User: The target is glycerophosphoryl diester phosphodiesterase from Thermococcus.

Target sequence: MILGHRGVKGPLENTLPAFERAIKHCDGIEFDVRITADGRLVTVHDGAFQAEGGEYSVKSLTYRELLRLHPMGKLIPTVERVLKLRPGLINADLKDIEALIPLLDLLERKKMLERVVISTDVWEWVPIILRECPDCRVGFSITNAMGLFRSLRAGVYSIHVPLDLVGYIGFGGLVALLNLYRKNREVWFWNYKMNEIEIVPKVIGLANAVISDDPLRLKRFIFS

Starting minibinder: MDEKMKKELIEWLRIVIKFRDDKETERDFNEEIDAVEKGDFERANKVFKEGFKRAREKRERSQ

In silico complex, binder last:
Amino acid sequence: MILGHRGVKGPLENTLPAFERAIKHCDGIEFDVRITADGRLVTVHDGAFQAEGGEYSVKSLTYRELLRLHPMGKLIPTVERVLKLRPGLINADLKDIEALIPLLDLLERKKMLERVVISTDVWEWVPIILRECPDCRVGFSITNAMGLFRSLRAGVYSIHVPLDLVGYIGFGGLVALLNLYRKNREVWFWNYKMNEIEIVPKVIGLANAVISDDPLRLKRFIFS
Amino acid sequence: MDEKMKKELIEWLRIVIKFRDDKETERDFNEEIDAVEKGDFERANKVFKEGFKRAREKRERSQ
């Protein structure tokens, strides 16, 4: 399975055009979920940004203020608008714990909960998500060493592994790690900054999904 | 972390060392093994975080 990372990583990431393209051509999408001060679920990766007047926090702004101030401006969709595109597979990466209950309510209303993996890189949020939604598929994203260690025994649906690890642990180390993780869980790849064309084909047999920065290019390369 | 998990982690770290010939990285993973053996996961996490960051910065400079 290939999912579009923020739809496609780049200038239009986390926007409707990026999601629409990934939905049309790939198996699904990944997006980052935050919540505004007035309770709107939005697709924004960073919780803070610079704009005229200084640094702003997404959580401290209403949706209208966010659209006015954020560099992405009016291109920032609500999660509800993204779901109207009828994506196949969804990875919702939870960036604000306060977004969880509204997200679950929305997904249940849209009858889309079975299409969703809710992920976090915050270990302590995993039991919270499972308590609020025992039937949810939960993903854990490795962003630090404790995450890497805890993933050996994590009671989650999927482990989301950054392929950038290859530069530190080597190819042999990566393959061995992936084999430990995949014994009882799905393995999903992502990366901070990797050449996906070079690394993904070598390890794709060890994973169930790729959250790709350029999903159309990757799909064309792997399946052409 | 239980003893079974520690054993699996240490075995994996030894695989990493075996196939790395960079002395800085080898020193890091020997430190990781020592920290894990002693249950010092705060030190293990710090060493890994700094080493991974260093490796990513090297790759970015060479690109």
């Amino acid at each position: 399975m290939i999912l579009g990372h923020r739809g496609v990583k780049g200038p239009l990431e986390n926007t409707l055009p990026a999601f629409e393209r990934a939905i049309k051509h790939c198996d699904g999408i990944e997006f980052d979920v935050r919540i505004t001060a007035d309770g709107r679920l939005v697709t924004v990766h960073d919780g803070a940004f610079q704009a005229e007047g200084g640094e702003y926090s997404v959580k401290s702004l209403t949706y209208r203020e966010l659209l006015r101030l954020h560099p992405m401006g009016k291109l920032i969709p609500t999660v509800e608008r993204v779901l109207k595109l009828r994506p196949g597979l969804i990875n919702a990466d939870l960036k604000d714990i306060e977004a969880l209950i509204p997200l679950l309510d929305l997904l249940e209303r849209k009858k889309m909960l079975e299409r969703v993996v809710i992920s976090t890189d915050v270990w302590e949020w995993v039991p919270i998500i499972l308590r609020e939604c025992p039937d949810c598929r939960v993903g854990f994203s490795i962003t630090n060493a404790m995450g890497l260690f805890r993933s050996l025994r994590a009671g989650v649906y999927s482990i989301h592994v950054p392929l950038d690890l290859v530069g530190y642990i080597g190819f042999g180390g990566l393959v061995a790690l992936l084999n430990l993780y995949r014994k009882n869980r799905e393995v999903w790849f992502w990366n901070y900054k990797m050449n996906e064309i070079e690394i993904v084909p070598k390890v794709i047999g060890l994973a169930n999904a790729v959250i790709s920065d350029d999903p159309l290019r990757l799909k064309r390369f792997i399946f052409s | 972390m239980d003893e079974k998990m520690k054993k699996e982690l240490i075995e994996w770290l030894r695989i990493v060392i075996k196939f790395r010939d960079d002395k800085e990285t080898e020193r890091d993973f020997n430190e990781e093994i020592d920290a894990v053996e002693k249950g010092d996961f705060e030190r293990a996490n710090k060493v890994f975080k700094e080493g991974f960051k260093r490796a990513r910065e090297k790759r970015e400079r060479s690109q």

Model: All structures and changes in binding described here are computed predictions, not laboratory measurements.

User: The binder's A44, in helix 3, rests against the target's F149. What does A44K do?

Model: It comes out far behind the starting design in the prediction, with no reliable binding pose. A long, charged lysine probably fits poorly where a methyl group meets an aromatic ring.

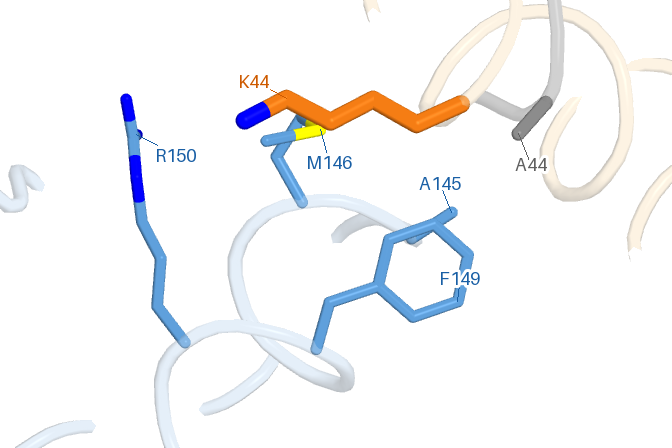
A44K overlaid on the earlier pose near target A145, M146, F149 and R150, with the old side chain gray, the new one orange and target residues blue. These views use one predicted model apiece and draw its polar contacts as dashes; the text counts only contacts that most of the models share.

User: In helix 3, R59 forms a salt bridge with target D164, hydrogen-bonds to K193's backbone and touches M194. What about R59A?

Model: It is predicted to be tolerated, scoring about level with the start, and is not kept. Alanine makes no lasting target contact, so arginine's interactions apparently add little overall.

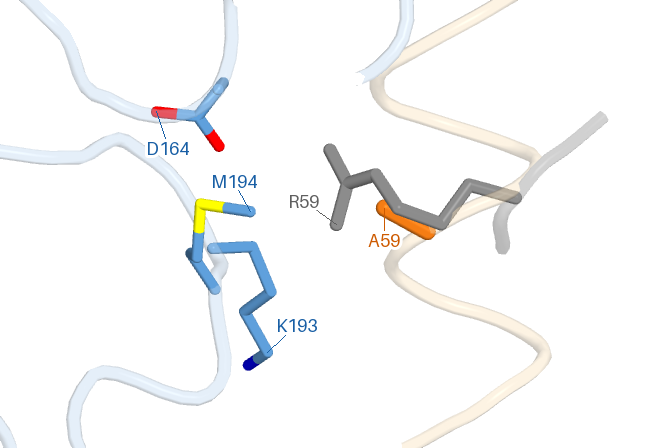
R59A beside target D164, K193 and M194.

User: T25, in helix 2, only grazes target Y168. How does T25I fare?

Model: It scores far below the start, and the complex becomes uncertain. Extra bulk or the missing hydroxyl may matter, but such a faint contact doesn't explain the drop.

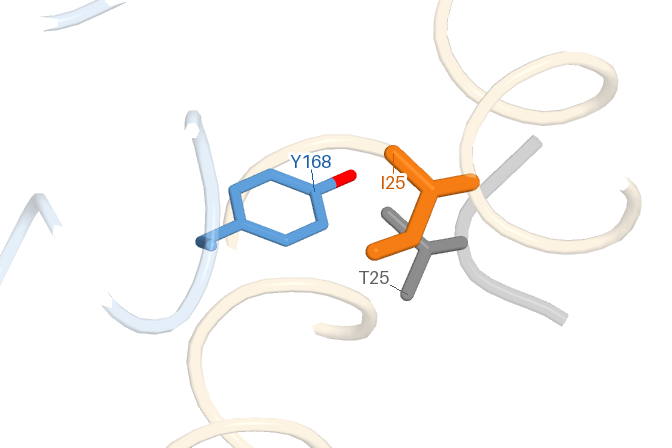
T25I beside target Y168.

User: G51, in helix 3, also brushes target Y168. And G51H?

Model: The prediction finds it very damaging and settles on no dependable pose. Glycine may leave room for the target's tyrosine that a histidine ring would fill.

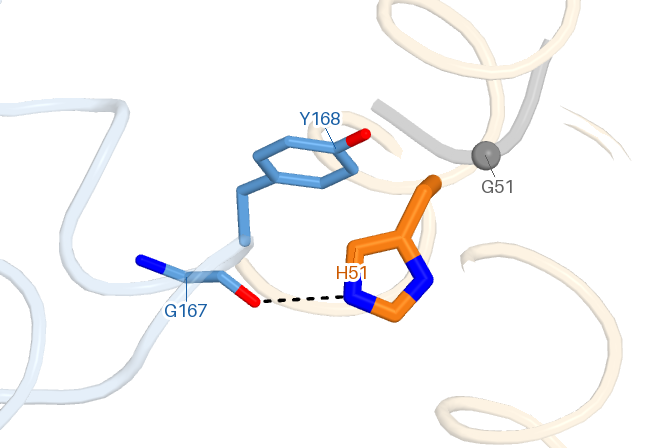
G51H near target G167 and Y168.

User: What if R59, with its links to target D164, K193 and M194, is changed by R59Y?

Model: This variant is predicted to bind more tightly and becomes the best design so far. Tyrosine gives up the salt bridge, lies against target K193 and M194, and hydrogen-bonds to N195's backbone. A broad ring with a polar tip seems to suit this loop.

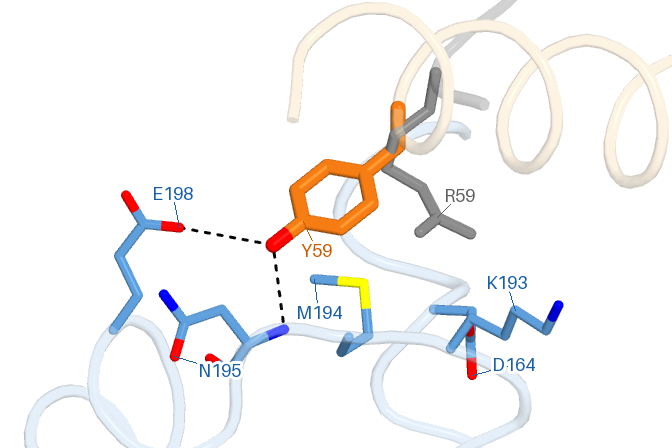
R59Y among target D164, K193, M194, N195 and E198.

User: From there, Y59T replaces the ring lying along the target's K193 to N195 loop. What follows?

Model: It falls far behind in the prediction, so tyrosine stays. Threonine scarcely reaches target K193 and M194, probably being too short for its hydroxyl to stand in for tyrosine's. Binder T25 also loses its packing on target Y168, and binder N45 its hydrogen bond to target A145.

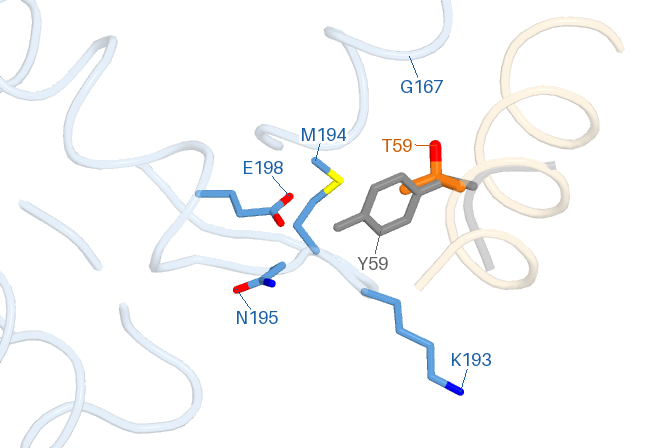
Y59T with target G167, K193, M194, N195 and E198.

User: F48, in helix 3, nestles among target A145, L148, L165, Y168 and I169. Is F48I tolerated?

Model: It scores far below the best design so far, without a trustworthy pose. Greasiness alone seems insufficient: this hydrophobic patch likely needs the reach and flat face of the ring.

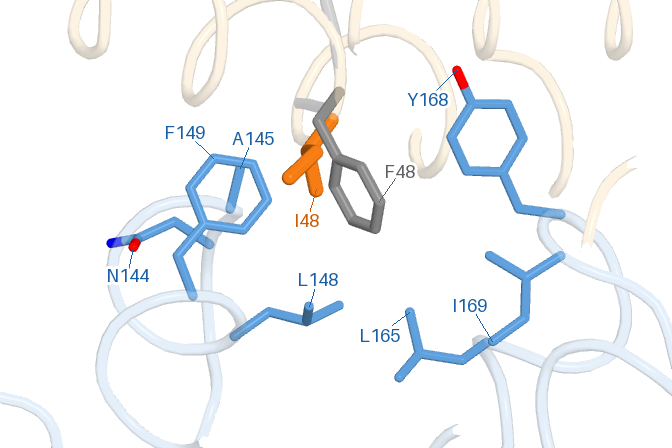
F48I overlaid on the earlier pose among target N144, A145, L148, F149, L165, Y168 and I169.

User: R20, in a binder loop, skims the target from V166 to G170. What happens with R20Y?

Model: Binding is predicted to be much weaker, and the binder's placement is unclear. A rigid ring may fit worse than flexible arginine, though the light contacts leave the cause open.

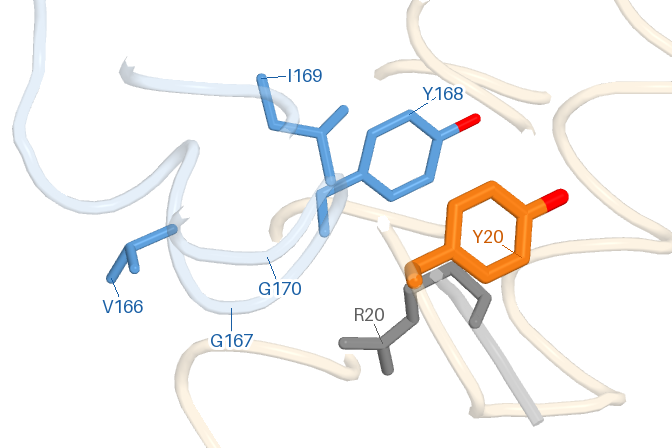
R20Y beside target V166 through G170.

User: F52, in helix 3, contacts target P162, D164, L165, Y168 and Y192. How about F52N?

Model: The prediction is essentially unchanged, and the substitution is not adopted. Asparagine retains only target Y168, and binder R56 loses contact with target D164. Binder E32 gains a hydrogen bond to Y168, which may compensate.

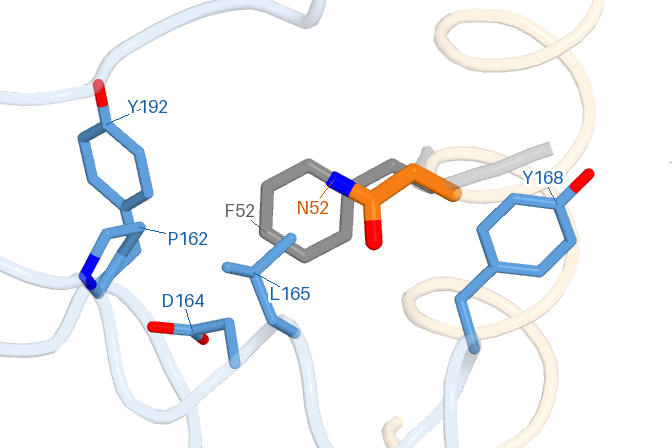
F52N among target P162, D164, L165, Y168 and Y192.

User: E60, in helix 3, leans on target K193 and forms a salt bridge with it. What does E60A do?

Model: It is predicted to be highly damaging. Alanine hardly meets K193, and although binder E32 gains a hydrogen bond to target Y168, the lost charge pair and packing probably matter more.

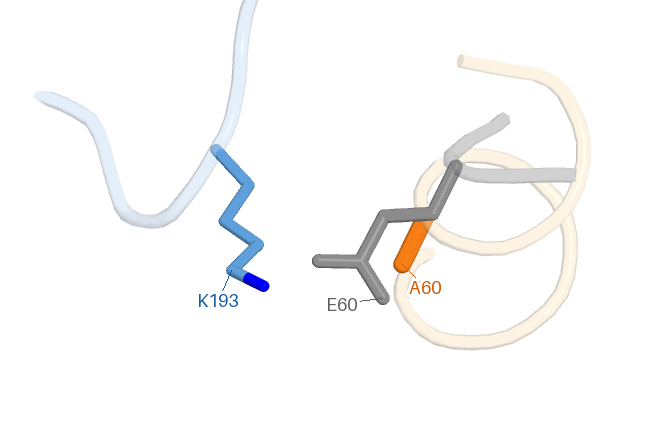
E60A beside target K193.

User: Q63, at the binder's tail, has no persistent target contact. And Q63E?

Model: It scores far below the best design so far. Glutamate makes no stable contact either, while binder F41 loses target M146 and binder N45 loses its hydrogen bond to target A145. Repulsion from the target's nearby E198 is conceivable, but the contacts don't establish a cause.

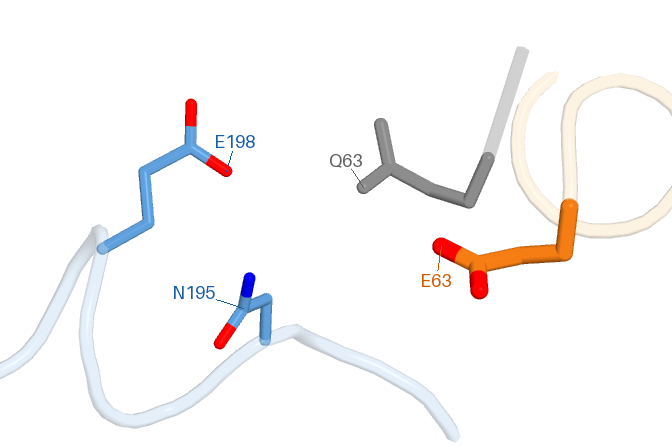
Q63E near target N195 and E198.

User: Y59 touches target K193 and M194 and bonds to N195's backbone. How does Y59L compare?

Model: Leucine comes out behind in the prediction. It contacts target D164 and M194 but cannot make tyrosine's hydrogen bond. Binder Q63 picks up backbone bonds to target K193 and N195, perhaps softening the loss. Tyrosine's combination of ring and hydroxyl still looks preferable.

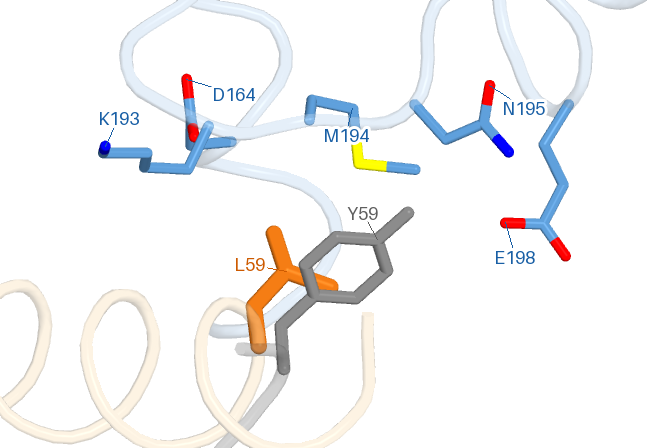
Y59L among target D164, K193, M194, N195 and E198.

User: E32, in helix 2, makes only glancing contact with target F149. What about E32I?

Model: It is predicted to be advantageous and joins Y59 in the best design so far. Isoleucine just brushes target F149 and Y168, while binder D28 gains packing on Y168. Removing a charge beside these aromatic rings may help, though the direct contacts are too light to be sure.

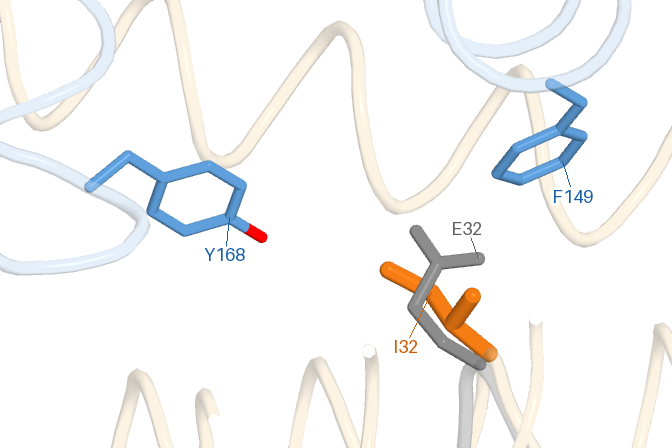
E32I near target F149 and Y168.

User: In that design, F48 sits against target A145, L148, L165 and Y168. What does F48P do?

Model: This variant is predicted to bind far more weakly. Proline keeps only A145. Binder R20 gains contacts with target Y168 and I169, but binder E8 loses target L180, and binder V36 and F41 lose target F149. As with isoleucine, the missing ring probably leaves the patch underfilled, and proline may also distort helix 3.

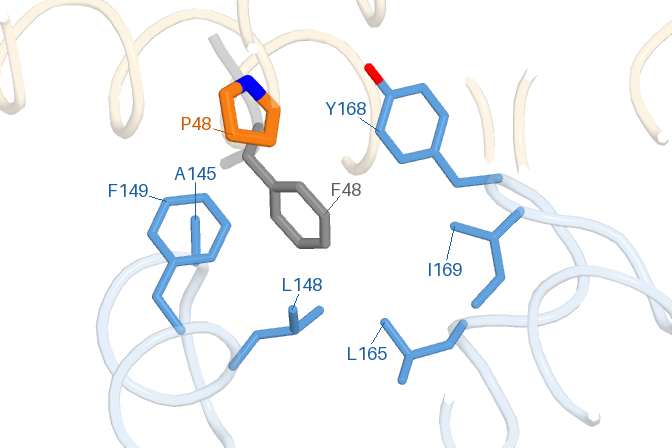
F48P among target A145, L148, F149, L165, Y168 and I169.

User: K49, in helix 3, has no regular partner on the target. How does K49D fare?

Model: It comes out ahead in the prediction and is kept. Aspartate sits against target N144 and hydrogen-bonds to A145's backbone, although binder V36 and F41 lose target F149, and F41 also loses M146. A short carboxylate plausibly suits the exposed backbone NH groups where this target helix begins.

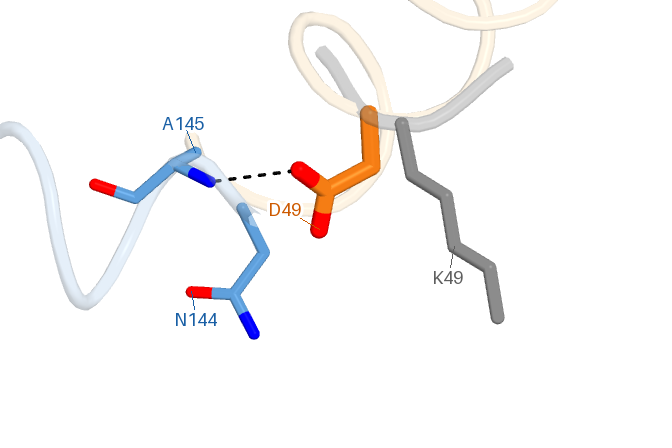
K49D beside target N144 and A145.

User: Which design is best overall?

Model: The one combining E32I, K49D and R59Y scores far above the start, with a confidently predicted interface.

Its sequence: MDEKMKKELIEWLRIVIKFRDDKETERDFNEIIDAVEKGDFERANKVFDEGFKRAREKYERSQ

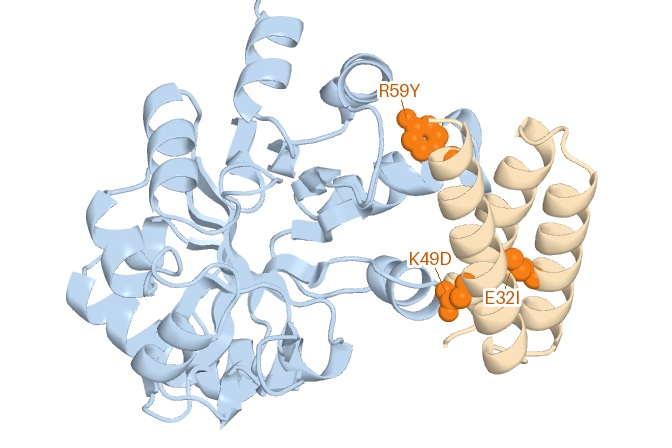
The final complex, with the target pale blue, the binder pale orange and side chains that differ from the start as orange spheres.

User: What does this target want from a binder?

Model: The predictions favor a hydrophobic center, with the binder's F48 ring filling the patch formed by target A145, L148, L165, Y168 and I169. Binder W12 covers target L148, I169, A176, L177 and L180, L9 meets target F149 and L152, and F29 meets target Y168 and I169, though these three binder positions are untested.

Around that center, they favor binder Y59 along the target's K193 to N195 loop, E60 beside target K193, D49 at target N144 and A145, and nonpolar I32 near target F149 and Y168. Binder position 52 tolerates asparagine despite phenylalanine's broad contacts.

They disfavor losing the binder's ring at 48 or 59, removing the acid at 60, and adding bulk at A44, G51 or T25. R20Y and Q63E also fare badly in the predictions, so a binder position with little target contact is not necessarily free to change.